Designing a minibinder against a YjbR protein, one change at a time

The target is a YjbR protein from Dokdonella fugitiva, or possibly one domain of it.

Target sequence: MGAMKRFHGGRQAALPPQPVLANLRKICAGLPESCEENAWVGVRWRVRQKTFAHVLMLDEGWPPAYAEASGLQGPACLITFRTVEKAFQPERFNAPPFFRPKWFPDIMGLELDDPIDWADVSELVRRSYLHLAPRKLAAMAC

Starting minibinder, the first template: MSEEDYSKEEKLEILIEQLRFALKEIRDIVQEYIDNGYDPKSVKQFLLYLLSRMEKTLERMIEVLKQ

Folding the sequences together gives this model.
Amino acid sequence: MGAMKRFHGGRQAALPPQPVLANLRKICAGLPESCEENAWVGVRWRVRQKTFAHVLMLDEGWPPAYAEASGLQGPACLITFRTVEKAFQPERFNAPPFFRPKWFPDIMGLELDDPIDWADVSELVRRSYLHLAPRKLAAMAC
Amino acid sequence: MSEEDYSKEEKLEILIEQLRFALKEIRDIVQEYIDNGYDPKSVKQFLLYLLSRMEKTLERMIEVLKQ
Repeated sequence: MGAMKRFHGGRQAALPPQPVLANLRKICAGLPESCEENAWVGVRWRVRQKTFAHVLMLDEGWPPAYAEASGLQGPACLITFRTVEKAFQPERFNAPPFFRPKWFPDIMGLELDDPIDWADVSELVRRSYLHLAPRKLAAMAC
Repeated sequence: MSEEDYSKEEKLEILIEQLRFALKEIRDIVQEYIDNGYDPKSVKQFLLYLLSRMEKTLERMIEVLKQ
């Protein structure tokens, strides 16, 4: 007999809200050779073996790497992406809802909190794709 | 669903999928680091975290098998 109300690490318990996934799928469908995959948590999109977007749920400080990077405990829906601006735009990217994970030099995170500005998210995801895609594919997405 | 709603077999399937996805992510990260010549120090903590996740998932599977 278990007293727990949810299964920790279960894929279903960790999935982002369906409207968020639907919007991200729509955004990524327009990007040449974009591939959607389940990740160890949440869902990721890749081009030529590089992840340009990854959406996941943070809750009760789990996953710990994302809690540490964001300073959040959750429940929170997070997206990570890549950015071309290595100096960063500090007036934007050094403040909530953005956060900086450390495991890629070009990675950035964003808390997706309602109401979500999907035009902004779409531009961030598109720019992430353009940053990582081979030049020929990036030219097709412009 | 809560843990009480999963059968033993369903719990194992979920845990096996978690292992498969963690391994794939580690492999993909390592490949990206090799392909781009990134400094491996910047990913060390994250890779160790993913390995720790796999160890905990294996411990959980052992617990399920003992039920």

Both the structures and the effects described here are computed, not measured: they are plausible predictions from a structural model that no experiment has checked.

1. The first design carried K24→N/V43→M, one change in each of the binder's two main helices. It ranked worse, so the template was kept. In the template, the binder's K24 forms a salt bridge with the target's E37, although the target's R44 and R46 bring like charge close by. V43 sits against the target's W103. The model gave no dependable pose for the variant, so its new contacts are unknown. Asparagine has no charge to offer E37, which may be part of the cost, but the two substitutions were not separated.

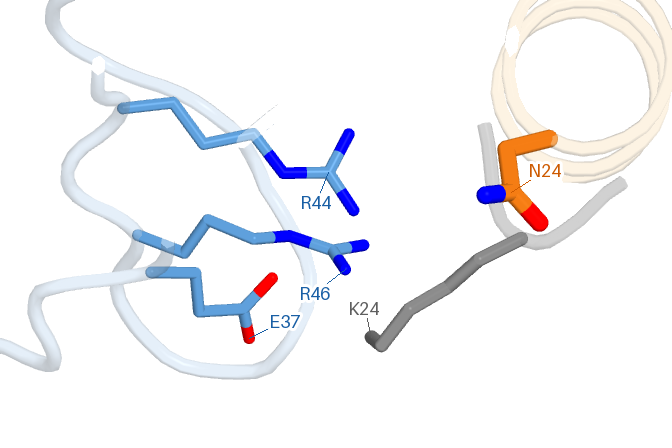
K24→N on the binder, with the target's E37, R44 and R46; the old side chain is gray, the new one orange and the target's residues blue. Here and below, any dashes link polar atoms that lie close in one sampled model; the text counts only contacts that most of the models share.

2. Next came Y38→L, in the loop between the binder's helices. Predicted affinity fell, and the template stayed in place. Y38 lies against the target's F104 and P105. Leucine is also greasy, but it lacks the aromatic ring and the hydroxyl, and losing one or both probably hurts beside F104. That remains an inference, because the variant's own pose was not reliable.

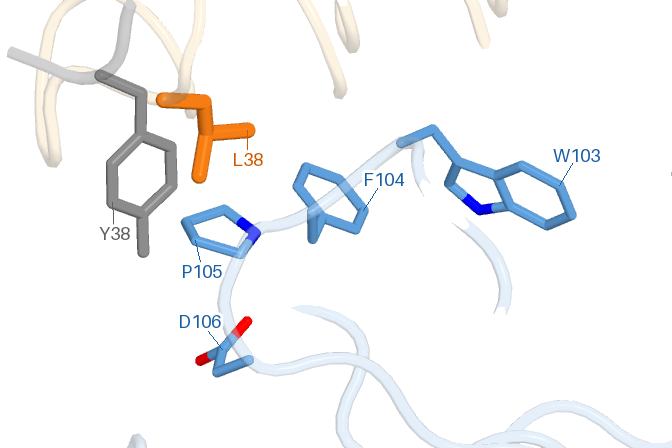
Y38→L laid onto the earlier design's pose, near the target's W103, F104, P105 and D106.

3. Four substitutions were combined in E3→T/Y6→F/F46→Y/L50→A, and this design ranked worse than the unchanged template. E3 and Y6, near the binder's start, both touch the target's F7. On the second helix, F46 rests on W40, A65 and W103 of the target, and L50 on W40. Cutting leucine down to alanine removes greasy surface that could cover W40, a plausible loss. With no trustworthy pose and four changes at once, the blame cannot be assigned.

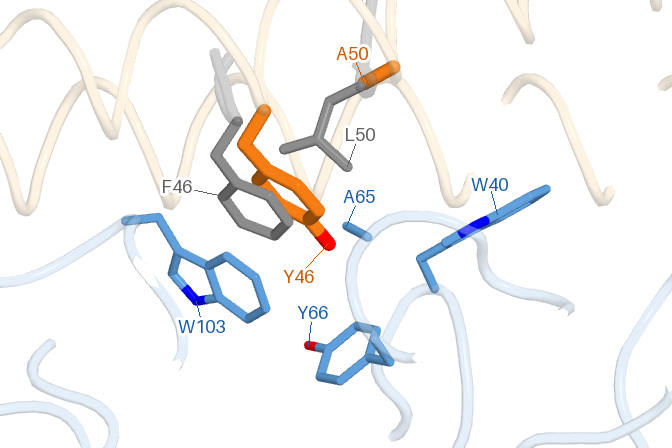
F46→Y and L50→A on the binder's second helix, facing the target's W40, A65, Y66 and W103.

4. E17→D, on the first helix, left the predicted ranking about the same, and the template was not replaced. Glutamate here forms a salt bridge with the target's R11. Aspartate has the same charge on a shorter side chain, and in the model it makes no steady contact with the target. The salt bridge therefore seems to contribute little to the predicted binding.

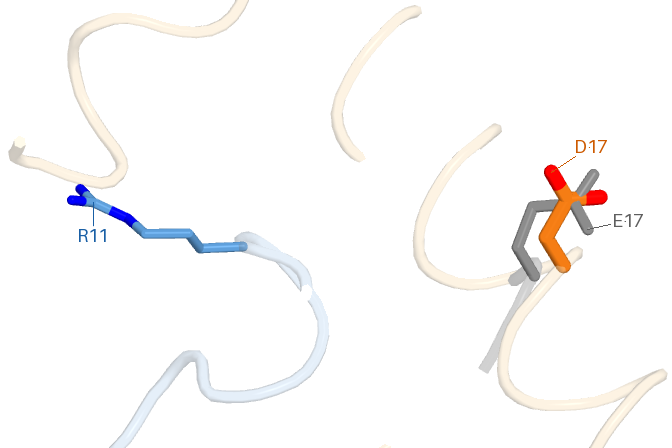
E17→D on the binder's first helix, with the target's R11.

5. Y6→K/E25→A/E32→S/Y49→N altered the start of the binder and both helices. The result ranked worse, and the template carried on. Before the change, Y6 touched the target's F7, E25 lay on W40, and Y49 covered W40, P64 and A65. E32 paired with the target's R82 and also lay against F104. Serine cannot replace glutamate's negative charge beside R82, which may explain some of the drop. The pose was too uncertain to show more, and the four effects remain tangled.

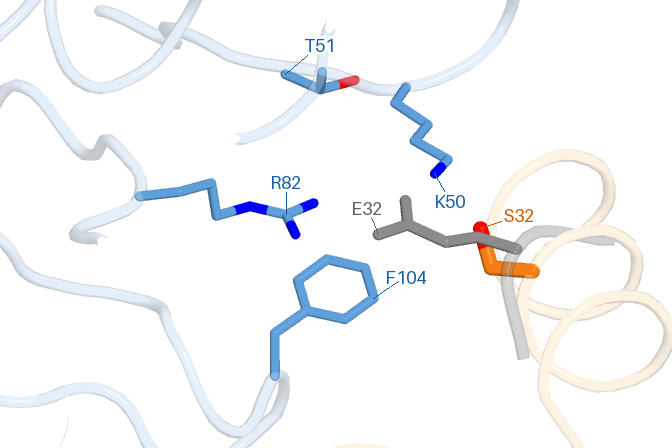
E32→S laid onto the earlier design's pose, near the target's K50, T51, R82 and F104.

6. A single substitution followed, F21→L, in the middle of the first helix. It ranked far better and became the new template. Both side chains pack against the same target residues, N38, A39 and W40, so the direct contacts do not explain the size of the gain. Contacts did appear elsewhere: L15 reached the target's G9, Y33 reached W103, and Y49 hydrogen-bonded to W62. Perhaps the smaller, non-aromatic leucine lets the surrounding interface settle more closely.

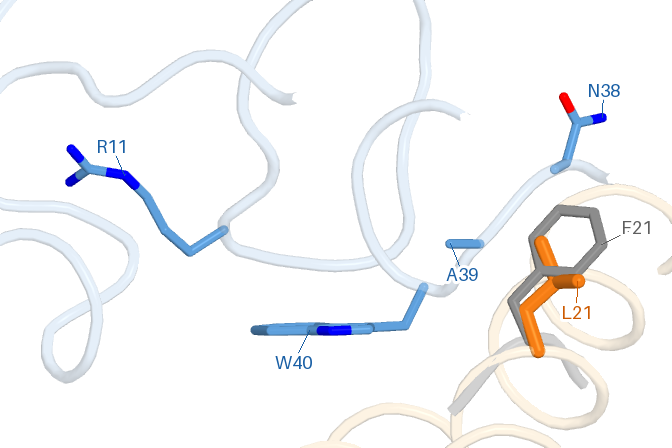
F21→L on the binder's first helix, with the target's R11, N38, A39 and W40.

7. E32→H was then tested alone, near the end of the first helix. Predicted affinity fell sharply, and the template was retained. E32 forms a salt bridge with the target's R82 and packs against F104, despite the like charge of the target's D106 nearby. Histidine is neutral or positive, so it cannot supply the negative partner that R82 had. No reliable pose came with the variant, but the drop belongs to this one position.

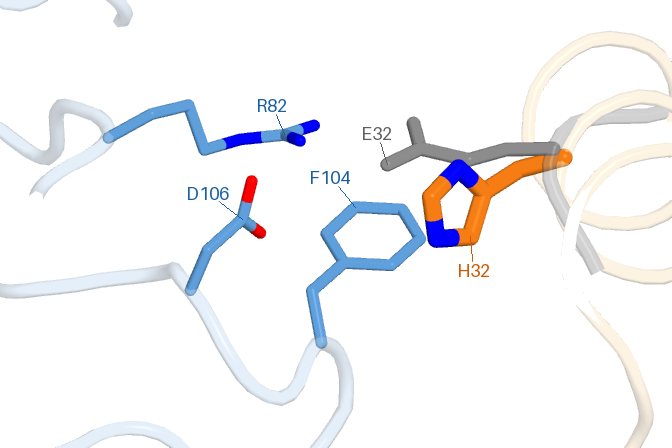
E32→H laid onto the earlier design's pose, with the target's R82, F104 and D106.

8. The next design combined Y6→F/L15→P/E32→M/R60→L. It ranked far worse, leaving the template as it was. Y6 and L15 both touch the target's F7, with L15 also on G9. E32 holds the salt bridge to R82, while R60, far along the second helix, packs on G9 and hydrogen-bonds to its backbone. Proline tends to disrupt a helix, so L15→P may have disturbed the binder's own fold. E32 changed too, however, and without a dependable pose the costs cannot be divided.

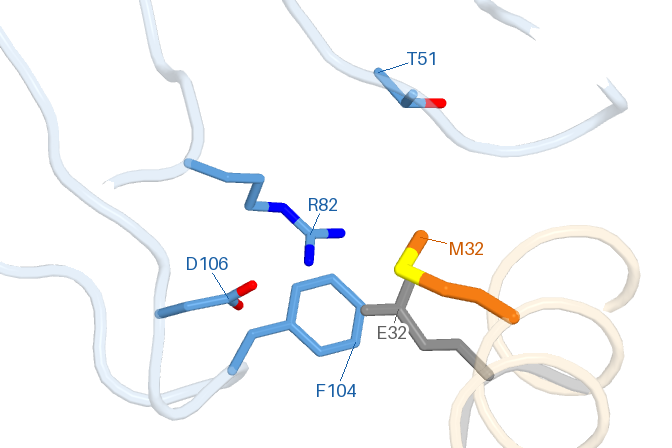
E32→M on the binder, with the target's T51, R82, F104 and D106.

9. Y6→D/I14→E/A22→V/E32→K was another group of four, and it too ranked far worse; the template did not change. Y6 and I14 had been sitting on the target's F7, A22 only grazed W40, and E32 paired with R82. Lysine at position 32 places a positive charge where the target already has one, and the two should repel. That is a likely contributor, not a proven one, since the changes came together and the pose was not reliable.

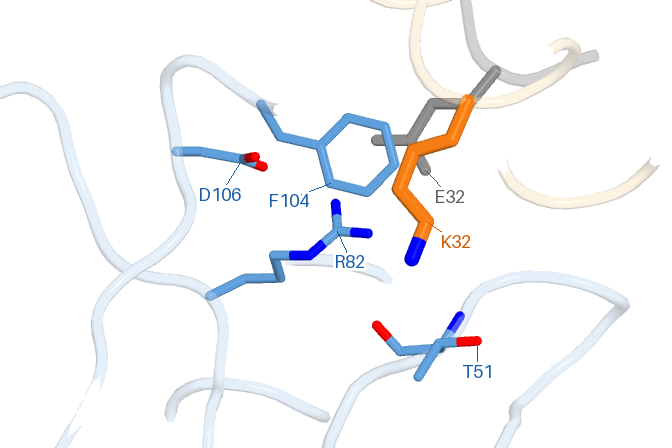
E32→K laid onto the earlier design's pose, near the target's T51, R82, F104 and D106.

10. K56→W placed a large aromatic residue on the second helix. Its predicted ranking was essentially unchanged, and the template was kept. Neither the lysine nor the tryptophan makes a steady contact with the target. The only difference noted was elsewhere, where L15 lost its touch on the target's G9. A bulky ring adds little if it has nothing on the target to cover, which seems to be the case here.

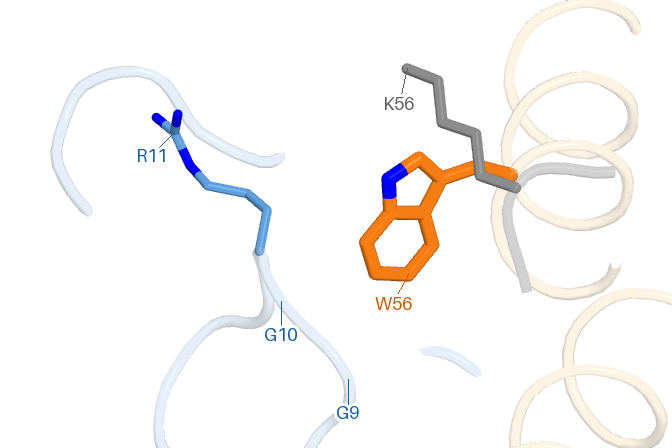
K56→W on the binder's second helix, with the target's G9, G10 and R11.

11. F46→Y/Y49→D changed two neighboring contact positions on the second helix. The pair ranked better and became the new template. Y46 kept F46's contacts with the target's W40, A65 and W103, and added packing on Y66 and hydrogen bonds to W40 and Y66. D49 gave up Y49's contacts with W40 and W62, but still touched P64 and A65 and hydrogen-bonded to the backbone of A65. Tyrosine's hydroxyl adds polarity without giving up the ring, which may have helped. Neither substitution was tested alone, so the credit is shared.

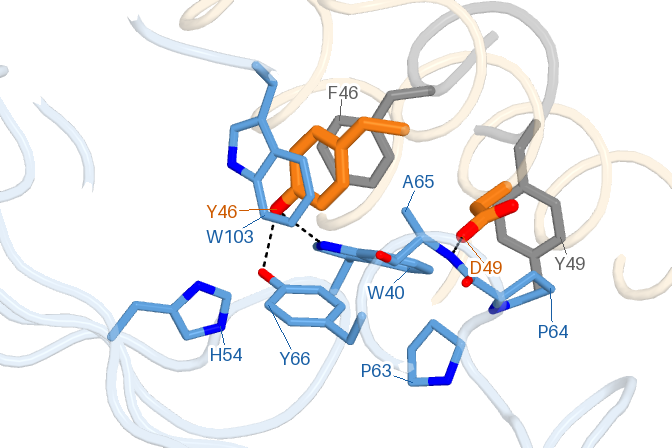
F46→Y and Y49→D on the binder, facing the target's W40, H54, P63, P64, A65, Y66 and W103.

12. I14→S, on the first helix, made almost no difference to predicted affinity, so it was not carried forward. Isoleucine packs on the target's F7. Serine still touched F7 and also hydrogen-bonded to its backbone. The new polar contact may roughly offset the greasy surface that was lost.

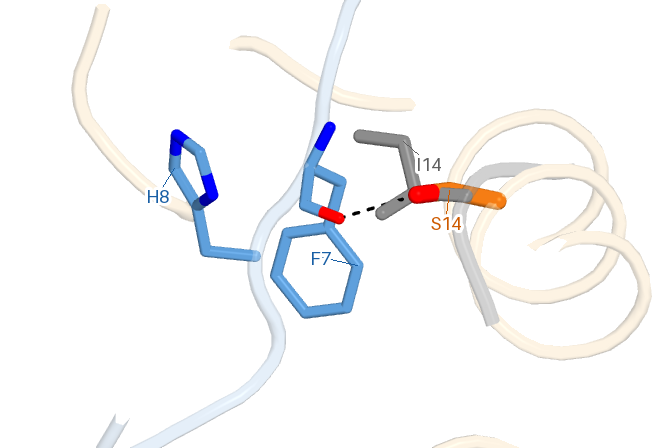
I14→S on the binder's first helix, with the target's F7 and H8.

13. R60→G stripped a long side chain from the second helix, and the design ranked about level with the template, which remained in use. R60 had packed on the target's F7 and G9, while glycine only brushed G9. Arginine's reach to this edge of the target appears to be worth little in the model.

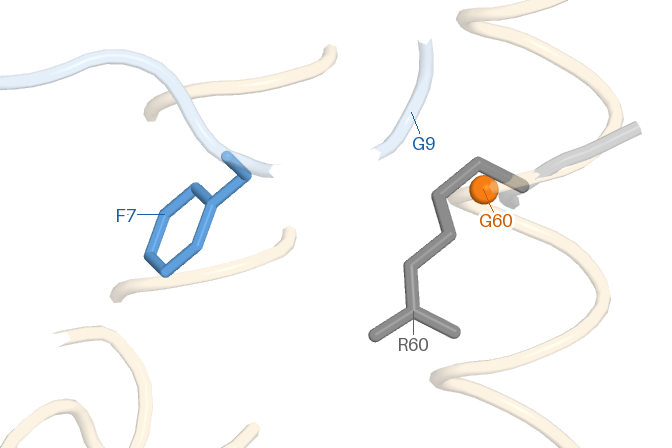
R60→G on the binder's second helix, near the target's F7 and G9.

14. E25→Q/S42→P/L50→V/R53→Y spread four substitutions over both helices. Together they ranked better, and the design became the new template. Q25 stayed on the target's W40 but lost E25's salt bridge with R44. P42 packed on K102, which S42 had hardly touched. V50 kept its place on W40, and Y53 still covered W40 and W62 while losing R53's hydrogen bond to the backbone of R11. The binder also shifted, bringing Y6 onto K5 and into a hydrogen bond with Q12. An aromatic ring suits the tryptophans beside position 53, but nothing here isolates that effect from the other three changes or the shift.

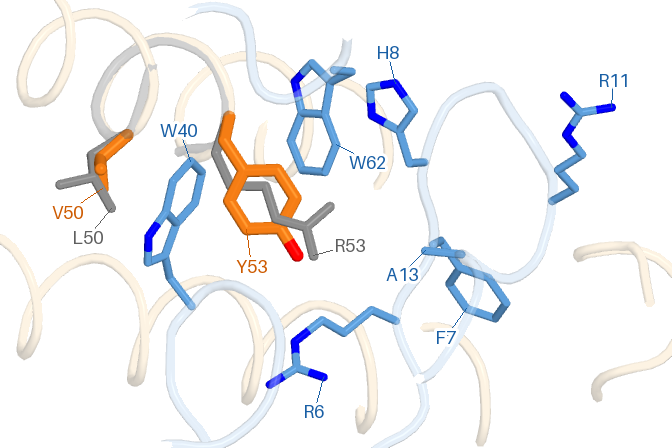
L50→V and R53→Y on the binder, with the target's R6, F7, H8, R11, A13, W40 and W62.

15. L21→V returned to the middle of the first helix. The predicted ranking barely moved, and the template's leucine stayed. Both residues pack on the target's M4, N38 and A39. The valine model also gained a salt bridge from K24 to E37 and a hydrogen bond from Q25 to the backbone of W40, yet neither brought a clear benefit. A modest greasy side chain seems to be enough here, whether leucine or valine.

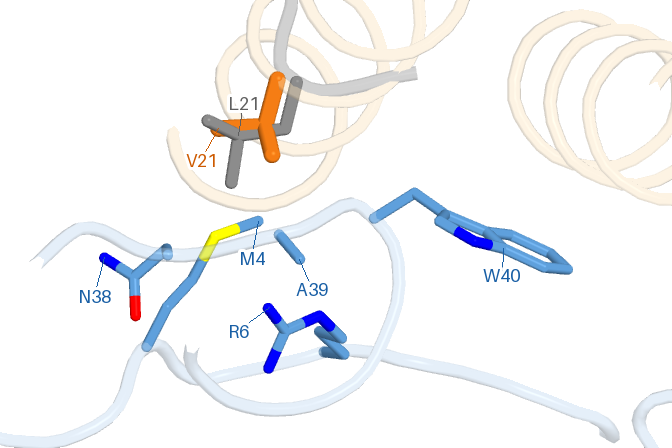
L21→V on the binder's first helix, with the target's M4, R6, N38, A39 and W40.

16. Y6→T/V43→W paired a smaller residue near the binder's start with a larger one on the second helix. This design ranked worse, and the template was left alone. Y6 had touched the target's K5 and F7 and hydrogen-bonded to Q12, whereas T6 made no steady contact. W43 stayed on W103, as V43 had. The binder shifted, and E3 lost its contacts with F7 and G10. Losing tyrosine's ring at position 6 is a reasonable explanation, though the tryptophan may share the blame.

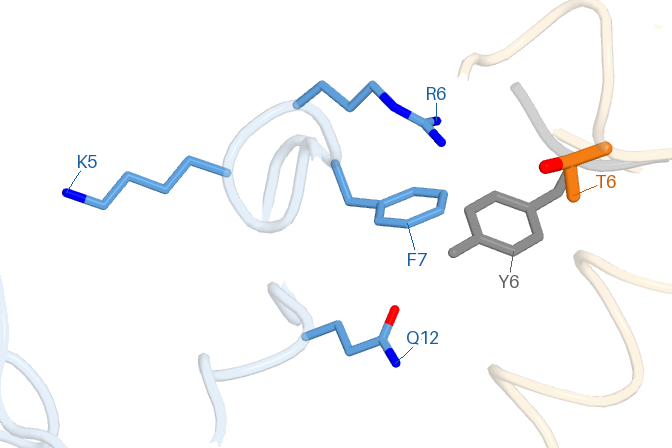
Y6→T near the start of the binder, with the target's K5, R6, F7 and Q12.

17. E3→L, close to the binder's first residue, ranked about the same as the template and did not replace it. E3 touches the target's F7 and G10; L3 kept F7 only. Around it, Y6 lost its hydrogen bond to Q12, and I14 and L15 each lost a contact. Leucine's greasier surface may have made up for these small losses, but the contacts do not settle the matter.

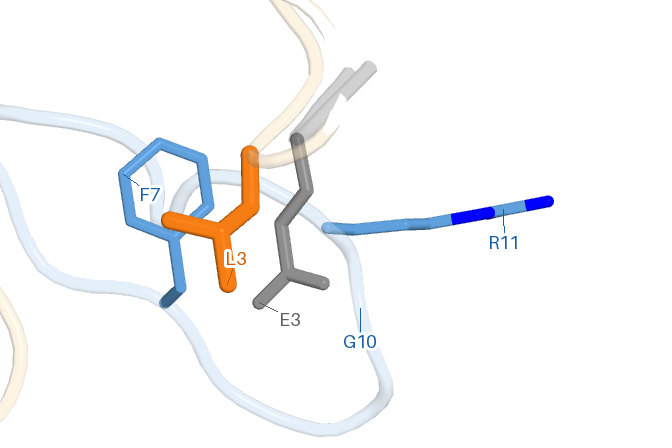
E3→L near the start of the binder, with the target's F7, G10 and R11.

The best design overall was therefore the template formed by E25→Q/S42→P/L50→V/R53→Y, which also carries F21→L and F46→Y/Y49→D. It ranked far better than the starting minibinder, with a confidently predicted interface.

Final design: MSEEDYSKEEKLEILIEQLRLALKQIRDIVQEYIDNGYDPKPVKQYLLDVLSYMEKTLERMIEVLKQ

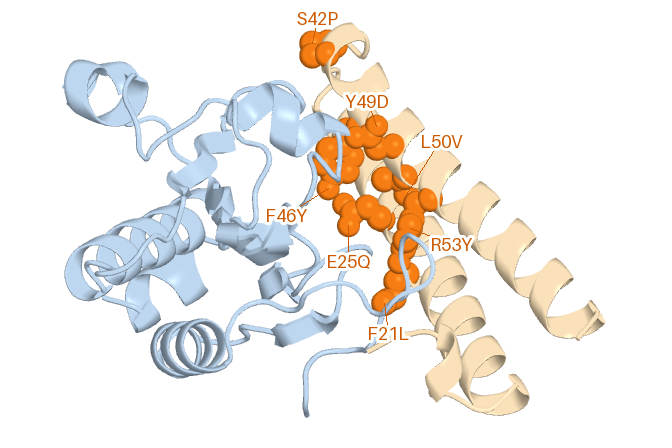
The whole final complex, with the target in pale blue, the binder in pale orange and the side chains that differ from the start as orange spheres.

What this target wants from a binder, as far as the predictions go, is a mostly greasy, partly aromatic surface with a few well-placed polar groups. The clearest single requirement is a negative charge at binder position 32, facing the target's R82. Histidine there was strongly disfavored on its own, and every design with serine, methionine or lysine at that position also ranked lower, though always alongside other changes. Position 38 favors tyrosine over leucine against F104 and P105.

At position 21, beside N38 and A39, the predictions favor leucine over phenylalanine, with valine about as good. The second helix should cover the target's W40, W62 and W103. Tyrosine at 46, aspartate at 49, valine at 50 and tyrosine at 53 all belong to the best design, but they arrived in groups, so their separate worth is unknown. Tyrosine at position 6 is a sensible choice to keep near K5, F7 and Q12, because every design that replaced it ranked lower, though never with that change alone.

Other positions look forgiving. E3→L, I14→S, E17→D, K56→W and R60→G each left the ranking about the same, so extra effort there is less likely to pay. The predictions advise against removing the negative charge at position 32 or trading away the tyrosine at 38. Proline within the first helix is also best avoided, a caution that rests on general chemistry and one mixed design.